Mutating an antibody Fv against a Legionella putative anti-anti-sigma factor

The target is a putative anti-anti-sigma factor from Legionella: MNKVDFKPDVDLTFKSVVEVRAKLYQTLMDDKTNLFTLDLSSVKHCDSAGLALLIEARKLCKKSNKAFEVIGMPAETQALAEFCGVKSILQAV

The starting Fv, with heavy (HC) and light (LC) chains each numbered sequentially: VH: QVQLQESGPGLVKPSETLSVTCTVSGGLISATLMILGWIRQPPGKGLEWIGSIQLPGKTYYNPSLKSRVTISVDTSKNQFSLKLSSVTAADTAVYYCARAGFRFRFDTDEVRPSFIDHWGQGTLVTVSS VL: DIQMTQSPSTLSASVGDSVTITCRASQSIDYNLAWYQQKPGKAPKLLIYKADILYSGVPSRFSGSGSGTEFTLTISSLQPDDFATYYCQQSNDRLATFGQGTKLEIK

A model of the two together, with the target as the first chain:
């Protein structure tokens, strides 16, 4: 199994999403990869613009027949919990 | 900056219950998603995972300890605790609390611990008559 | 349970050497492995996660590799600060299992 890791070094917000999206697309264009790992361990904040980018990343991985995984612990976890669809995490709020 | 600090009894008699509490500072347990866990290390030996808790109170325990272990959270005090019943000398160890990130994989819809990014300083608990 | 076996148990080396520590899993854990460094009387510190990702602030002389059942931690150009005990940990399932540890001693 070949994996690629994408680790944003900026928050996932309205201010940063265009730049992050460009880098994310470059990483996903590697045809040899069948697991895409999004590492949020350096991300402190994720707003609705960041969530839209995460939804787009999931769709791109599905179209490319790549497994999609998120790791890390962002400071602002509500958007991530909603994106992952994990009801137990959402119920903690 | 999130910090973890253990407090424990130091000495526990055999057959009694060992209780250790971890105080979280620099962030609210209730305000963020956290995977909180306990690890122990007998003197001169390796690390042993005891268990973890995800809010709202879903727990996972080491099968070898499961019958004796309870992990709980007190959000009003921003603390989480370990209780280990019916202790013996084999339970003498440094007890660490820890925070881990999570790993979510969309093809399996599974949430797992990923890596431990914060450790407490550890507290020694000795089981002795 | 997934069992993690480290080798060697003890390793002696000199400042400036390169060393490799091996961790083997009893079943595939994909890339779900972390490496920790522990000094006496201190809590462990994260070095590497997801088999090969260097944690923030960790010197680049530390590197990890492997997938499936076999993993390595390599420390190139050893510094005095690197003499410590190293642990691998799997996170493939809910039972965060550690290896037995490798003590790296100064020759």
């Amino acid at each position: 199994m070949n994996k690629v890791d994408f680790k944003p070094d900026v928050d996932l917000t309205f201010k940063s999403v265009v730049e992050v999206r460009a880098k994310l697309y470059q990483t996903l264009m590697d045809d040899k990869t069948n697991l895409f790992t999004l590492d949020l361990s350096s991300v402190k904040h994720c707003d609705s613009a960041g969530l839209a980018l995460l939804i787009e990343a999931r769709k791109l991985c599905k179209k490319s027949n790549k497994a999609f995984e998120v790791i890390g612990m962002p400071a602002e976890t509500q958007a991530l919990a909603e994106f992952c669809g994990v009801k137990s995490i959402l119920q903690a709020v | 900056q999130v910090q973890l600090q253990e407090s424990g009894p130091g000495l526990v008699k055999p057959s009694e219950t060992l209780s250790v509490t971890c105080t979280v500072s620099g962030g609210l347990i209730s305000a963020t998603l956290m995977i909180l866990g306990w690890i122990r290390q007998p003197p001169g030996k390796g690390l042993e995972w005891i268990g973890s808790i995800q809010l709202p109170g879903k727990t996972y325990y080491n099968p070898s300890l499961k019958s004796r272990v309870t992990i709980s959270v007190d959000t009003s005090k921003n603390q989480f605790s370990l209780k280990l019943s019916s202790v013996t000398a084999a339970d003498t160890a440094v007890y660490y609390c820890a925070r881990a990130g999570f790993r979510f994989r969309f093809d399996t819809d599974e949430v797992r611990p990923s890596f431990i990014d914060h450790w407490g300083q550890g507290t020694l608990v000795t089981v002795s008559s | 349970d997934i069992q993690m076996t480290q080798s060697p148990s003890t390793l002696s080396a000199s400042v400036g050497d390169s060393v490799t520590i091996t961790c083997r899993a009893s079943q595939s854990i994909d890339y779900n492995l972390a490496w920790y460094q522990q000094k006496p009387g201190k809590a462990p510190k994260l070095l590497i996660y997801k088999a090969d990702i260097l944690y923030s602030g960790v010197p680049s002389r530390f590197s990890g590799s492997g997938s499936g059942t076999e993993f390595t931690l390599t420390i190139s150009s050893l510094q005095p600060d690197d003499f410590a005990t190293y642990y691998c940990q799997q996170s493939n399932d809910r039972l965060a299992t550690f290896g037995q540890g490798t003590k790296l001693e100064i020759k």

All structures and outcomes described here are computed predictions, and none has been measured.

The first design combines HC P56W, HC V111L and LC I53K, and is predicted to bind much more weakly than the start. The original residues rest against target Ala92, Ile89 and Asp5, respectively. The larger side chains may crowd these spots, but the variant cannot be placed reliably on the target, so the cause is uncertain. The start remains the parent, the design that receives the next mutations.

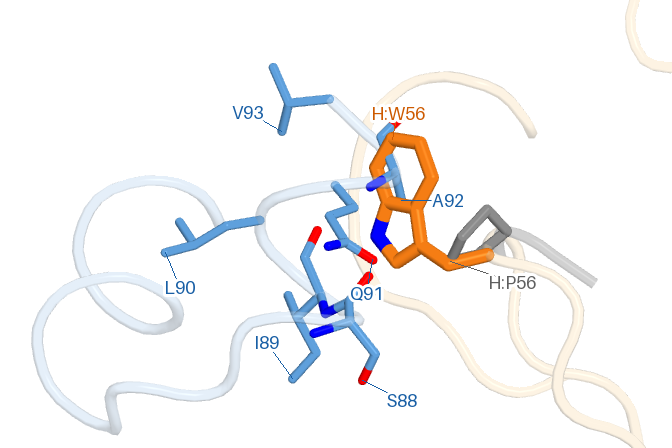
HC P56W, overlaid on the parent's pose near target Ile89 and Ala92, with the old side chain gray, the new one orange and target residues blue. These views use one predicted model apiece and draw its polar contacts as dashes; the text counts only contacts that most of the models share.

With HC A31N and HC T32S, the Fv is predicted to bind more tightly. Neither residue at HC 31 makes a lasting contact, and Ser32 only grazes target Ala75, as threonine did. Elsewhere, HC Phe102 gains packing against target Met73, but the mutated residues' own contacts do not explain the improvement. This design becomes the parent.

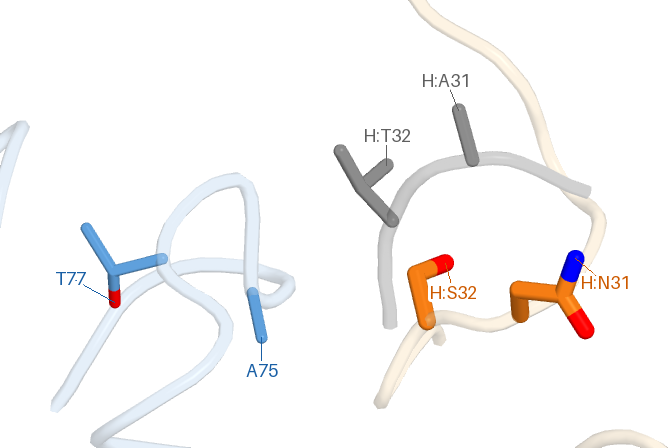
HC A31N and T32S near target Ala75 and Thr77.

Next come HC L33Y, HC R103S and LC Y31F, and predicted binding is far weaker. In the parent, HC Leu33 touches target Ile89, HC Arg103 forms a salt bridge with target Glu69, and LC Tyr31 hydrogen-bonds to target Asn2. Serine cannot keep the salt bridge, which is one plausible cost, although no dependable structure emerges to show it.

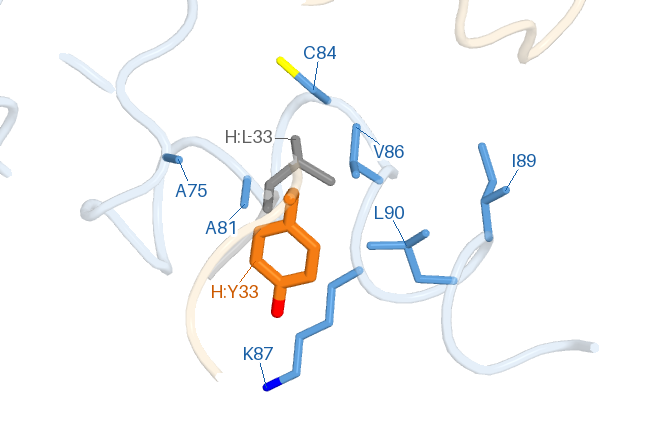
HC L33Y near target Ala75, Ile89 and Leu90.

A design carrying HC F102G, HC F104Y and HC V111L is predicted to bind much more weakly. Glycine removes a ring that lies against target Val70, Gly72, Met73 and Cys84. The parent's HC Phe104 also touches Cys84, while HC Val111 has no stable partner. The new binding geometry is unresolved, and the three effects cannot be separated.

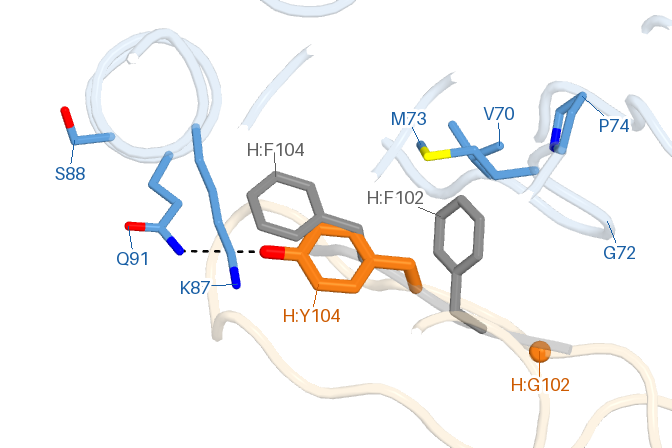
HC F102G and F104Y near target Val70, Gly72 and Met73.

HC L33Y, HC G101I and HC F102G together give a design predicted to bind more tightly, and it becomes the parent. The pose shifts. HC Tyr33 trades leucine's contact with target Ile89 for packing on Met73 and Leu90, plus a hydrogen bond to the Leu90 backbone. HC Ile101 lays a hydrophobic side chain on target Ile71, where glycine had none to offer. HC Gly102 keeps the backbone hydrogen bond to target Gly72, which needs no side chain. L33Y and F102G both appeared in rejected designs, so a combination's result is no verdict on each member.

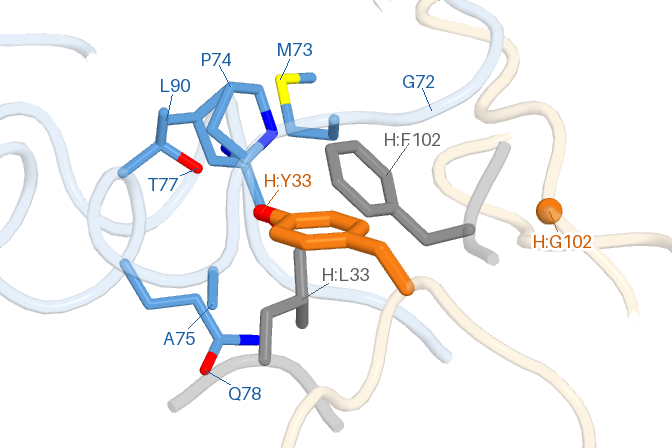
HC F102G and L33Y near target Gly72, Met73 and Leu90.

Adding HC N31G, HC Y33F and LC Y49R makes predicted binding far weaker. The parent's HC Asn31 now rests on target Ala75, and LC Tyr49 hydrogen-bonds to target Lys7 and Asp39. No trustworthy pose is found, but chemistry suggests several costs: glycine gives up packing, phenylalanine has no hydroxyl to offer target Leu90, and arginine brings positive charge near Lys7.

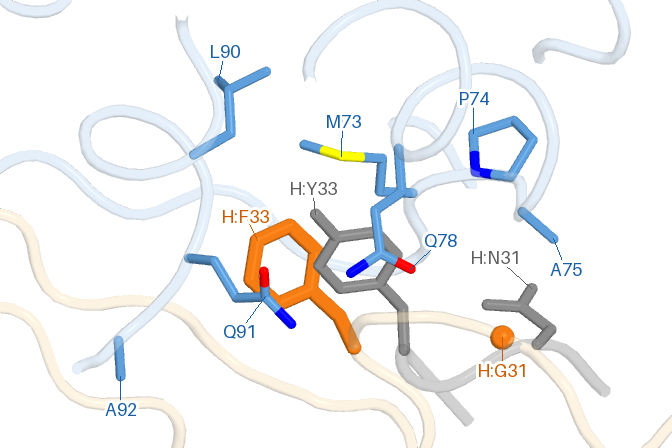
HC Y33F and N31G near target Met73, Ala75 and Leu90.

The design with HC F104E and LC Y31I is predicted to bind much more weakly. It gives up two aromatic rings, HC Phe104 against target Gln91 and LC Tyr31 against target Lys3. Glutamate may be costly near the target's hydrophobic Val70 and Met73, though the modelled complex is too uncertain to confirm this.

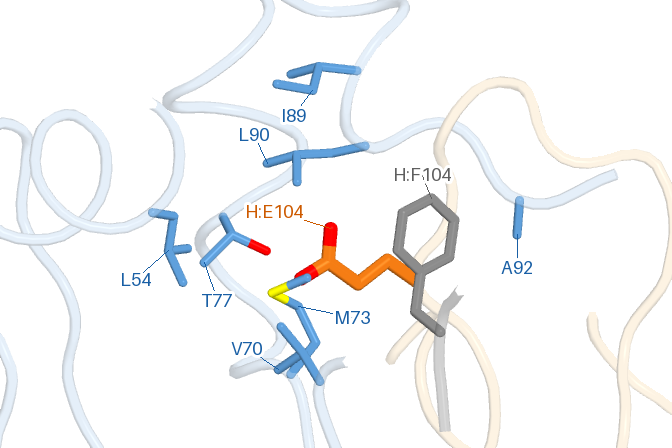
HC F104E, overlaid on the parent's pose near target Val70, Met73 and Leu90.

For HC Y33I, LC D30Y and LC D52N, the prediction is far weaker binding. HC Ile33 only skims target Gln78 and Gln91, losing tyrosine's hold on Met73 and Leu90. LC Asn52 still touches target Lys3 but, being neutral, forfeits the salt bridge. Either loss could matter, and LC Tyr30 finds no regular partner to compensate.

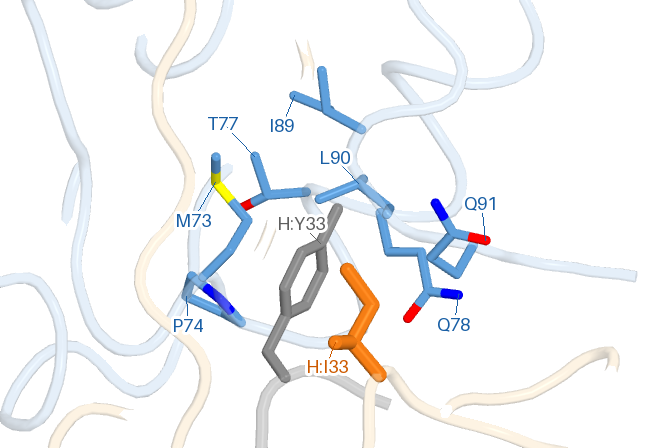
HC Y33I near target Met73, Gln78 and Leu90.

LC Y31D with LC K50E yields an Fv predicted to bind much more weakly. In the parent, LC Tyr31 lies against target Lys3, while LC Lys50 hydrogen-bonds to target Thr37 and forms a salt bridge with Glu69. Reversing that charge would probably turn attraction into repulsion, but the variant has no reliable pose to inspect.

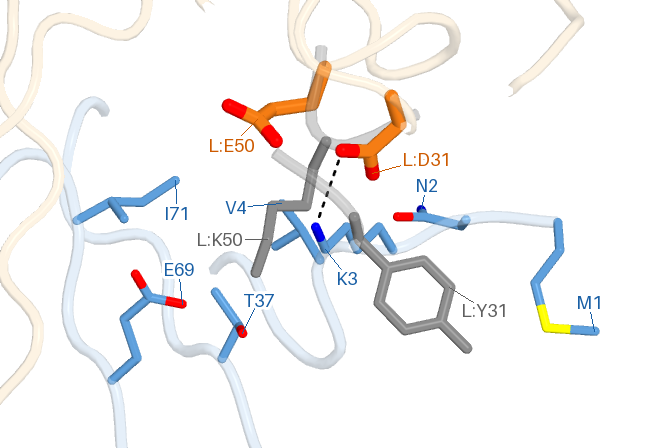
LC K50E and Y31D near target Lys3, Thr37 and Glu69.

The next design carries HC F104Y, HC D109E and LC I53N, and is predicted to bind more tightly. HC Tyr104 keeps the backbone pairing with target Val70, extends its packing from Gln91 to Met73 and Ala92, and hydrogen-bonds to the Gln91 backbone. Tyrosine seems to suit a spot offering both nonpolar surface and a backbone partner. The longer HC Glu109 retains a backbone bond to target Val93 and adds packing on Gln91 and Val93. LC 53 moves from target Asp5 to Val4. All three mutations pass into the new parent, with the credit shared.

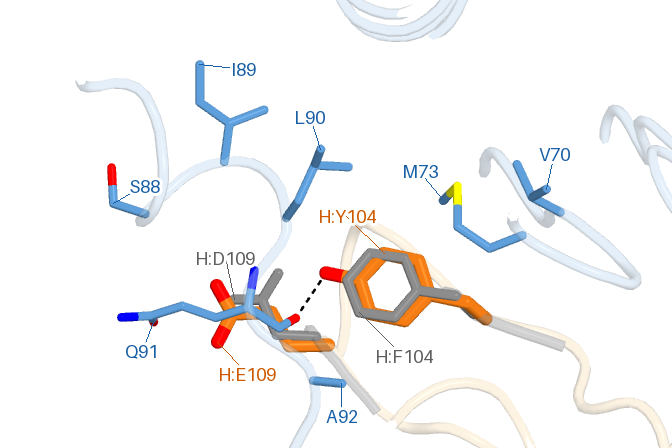
HC F104Y and D109E near target Val70, Met73, Gln91 and Ala92.

HC S32H, HC R103F and HC F106L sharply weaken predicted binding. The parent's HC Ser32 hydrogen-bonds to target Gln78, HC Arg103 pairs with target Glu69, and HC Phe106 nestles among target Arg58, Phe68, Val70, Met73 and Leu90. Losing the charge or the broad ring could explain the drop, but the new contacts cannot be modelled with confidence.

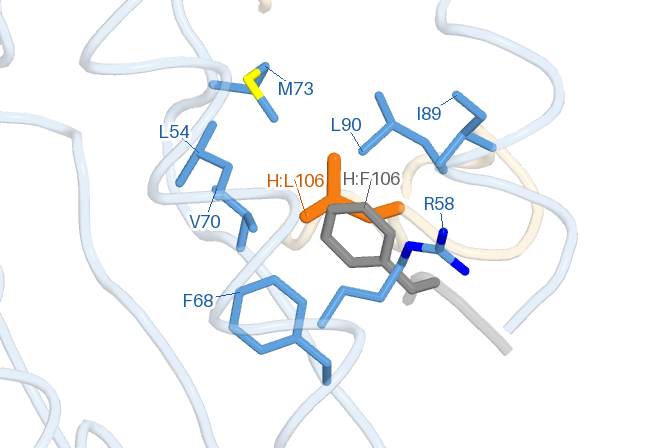
HC F106L near target Arg58, Phe68, Val70 and Leu90.

With HC R103S and LC N32Y, the Fv is predicted to bind far more weakly. HC Ser103 hydrogen-bonds to target Glu69, as does LC Tyr32, at a previously unengaged position. Arginine's salt bridge and its packing on target Ile71 are gone, however. Neutral hydrogen bonds appear to be a poor substitute for a long, charged side chain here.

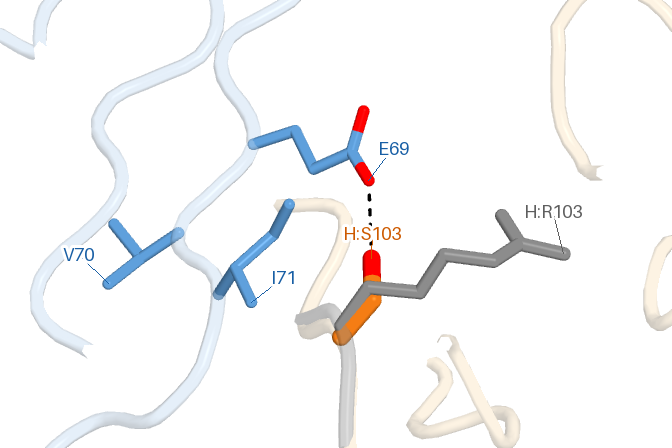
HC R103S beside target Glu69, Val70 and Ile71.

Pairing HC S32D with HC F115L gives much weaker predicted binding. HC Asp32 engages target Gln78 more extensively than serine did, and HC 115 stays marginal. Elsewhere, HC Tyr104 loses target Ala92, HC Phe106 loses target Met73, and HC Glu109 loses its backbone bond to target Val93. The local gain may be outweighed by this loosening of the third heavy-chain binding loop, CDR-H3.

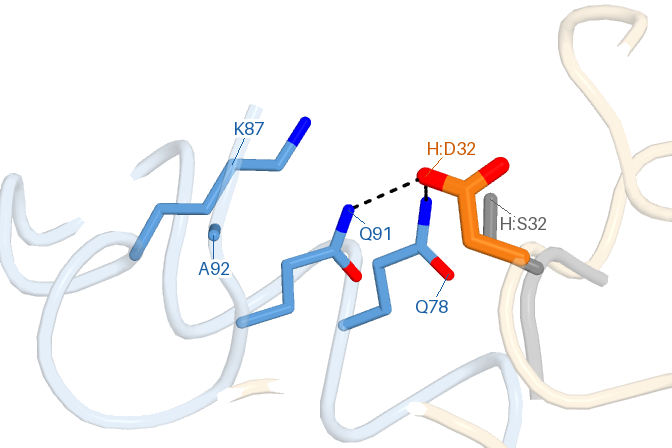
HC S32D near target Gln78 and Gln91.

The design with HC N31I and HC T108W is predicted to bind far more weakly. HC Ile31 keeps the contact with target Ala75, and HC 108 merely brushes the target before and after. The damage seems indirect: although HC Arg105 gains a salt bridge to target Glu69, HC Tyr33 loses its bond to target Leu90, and HC Arg103 and Tyr104 lose packing on target Ile71 and Gln91, respectively.

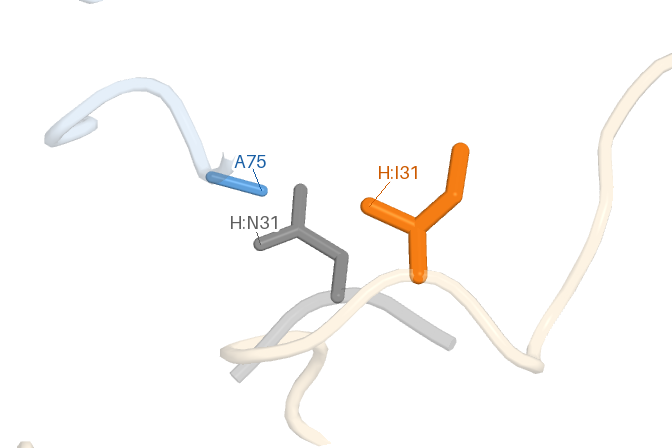
HC N31I beside target Ala75, with the parent overlaid on the new pose.

HC R105V and LC Y31W leave predicted binding about the same, so the parent stays. HC Val105 keeps arginine's contact with target Glu69 but drops Leu35, while LC Trp31 holds target Lys3 and picks up Leu35. The changes may offset each other, or both positions may be tolerant of these replacements.

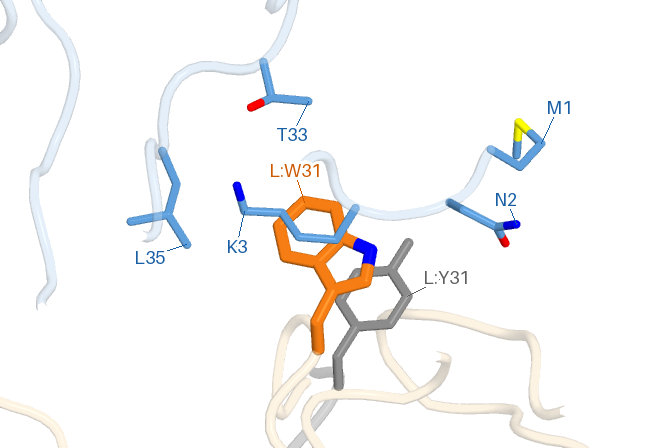
LC Y31W near target Lys3 and Leu35.

An Fv bearing HC N31E, HC K58R and LC Y49T is predicted to bind much more weakly. In the parent, HC Asn31 touches target Ala75 and HC Lys58 hardly reaches target Val93. Threonine is probably too short to reproduce the hydrogen bonds from LC Tyr49 to target Lys7 and Asp39, though without a credible pose this remains an inference.

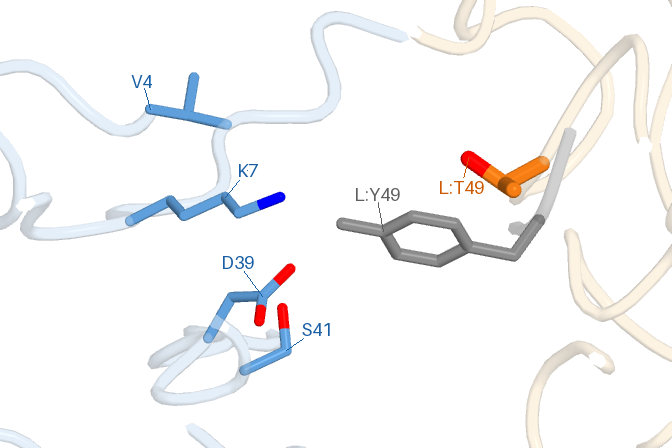
LC Y49T near target Lys7, Asp39 and Ser41.

Combining HC F115L with LC Y31F produces a design predicted to bind more weakly. LC Phe31 rests on target Lys3 just as tyrosine did, and HC Leu115 keeps a faint contact with target Ile71 while dropping one with Ser41. These small differences do not clearly explain the result.

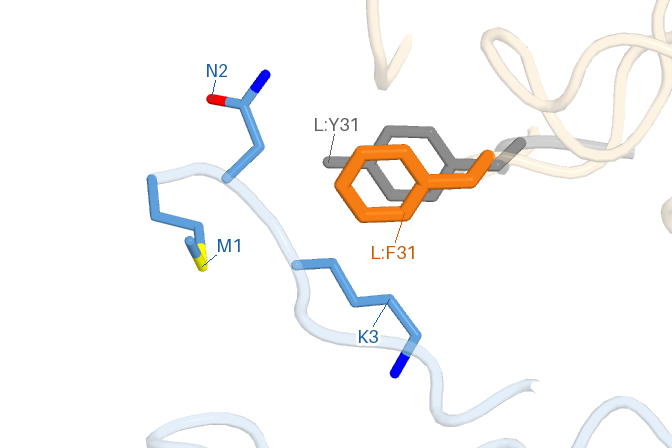
LC Y31F near target Met1, Asn2 and Lys3.

With HC G102S, HC F106Y and LC D52E, predicted binding is far weaker. HC Ser102 preserves the backbone bond to target Gly72. HC Tyr106 gains a hydrogen bond to the target's Leu90 backbone but loses Met73, LC Glu52 fails to keep the salt bridge to target Lys3, and HC Glu109 releases target Val93. Even conservative mutations, it seems, can disturb the geometry these contacts need.

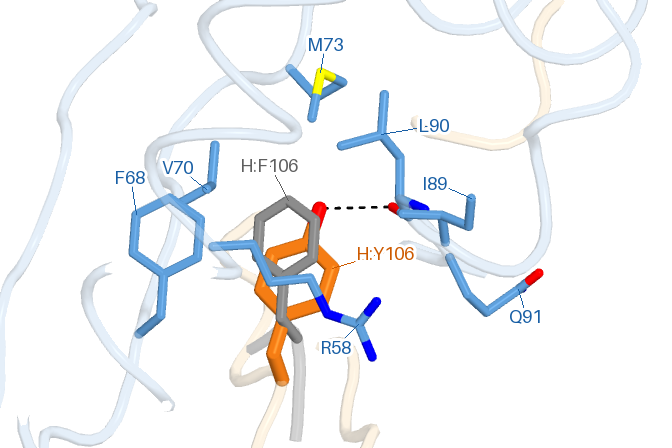
HC F106Y near target Phe68, Met73 and Leu90.

The best design overall carries HC A31N, T32S, L33Y, G101I, F102G, F104Y and D109E with LC I53N, and is predicted to bind much more tightly than the start: VH: QVQLQESGPGLVKPSETLSVTCTVSGGLISNSYMILGWIRQPPGKGLEWIGSIQLPGKTYYNPSLKSRVTISVDTSKNQFSLKLSSVTAADTAVYYCARAIGRYRFDTEEVRPSFIDHWGQGTLVTVSS VL: DIQMTQSPSTLSASVGDSVTITCRASQSIDYNLAWYQQKPGKAPKLLIYKADNLYSGVPSRFSGSGSGTEFTLTISSLQPDDFATYYCQQSNDRLATFGQGTKLEIK

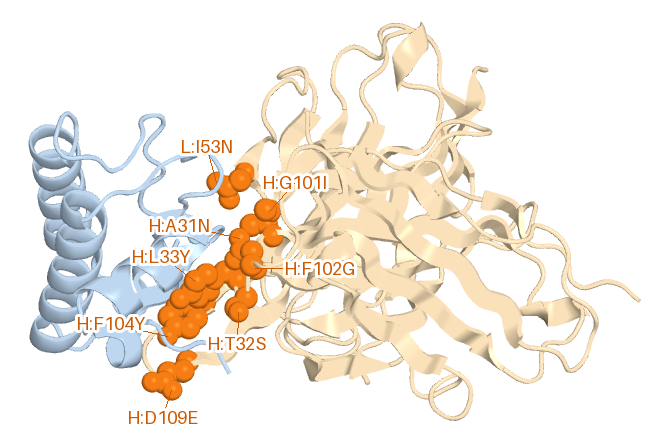
The whole final complex, with the target pale blue, the binder pale orange and side chains that differ from the start as orange spheres.

The predictions favor a binder whose CDR-H3 pairs backbone to backbone with the target, joining HC 102, 104 and 106 to target Gly72, Val70 and Phe68, and HC 109 to target Val93. Around target Met73 and residues 90 to 92, they favor aromatic rings: phenylalanine at HC 106, and tyrosines at HC 33 and 104 that also hydrogen-bond to the target backbone. Glycine suffices at HC 102 alongside HC Tyr33 and Ile101, the latter covering target Ile71.

On the polar side, the favored design sets positive HC Arg103 and LC Lys50 against target Glu69, LC Asp52 and an aromatic LC 31 against target Lys3, and LC Tyr49 against target Lys7 and Asp39. Because mutations always came in groups, each preference is an inference. The predictions argue against removing or reversing those charges, stripping the rings from HC 33, 104 and 106 or LC 49, and accepting a new local contact at the price of loosening CDR-H3.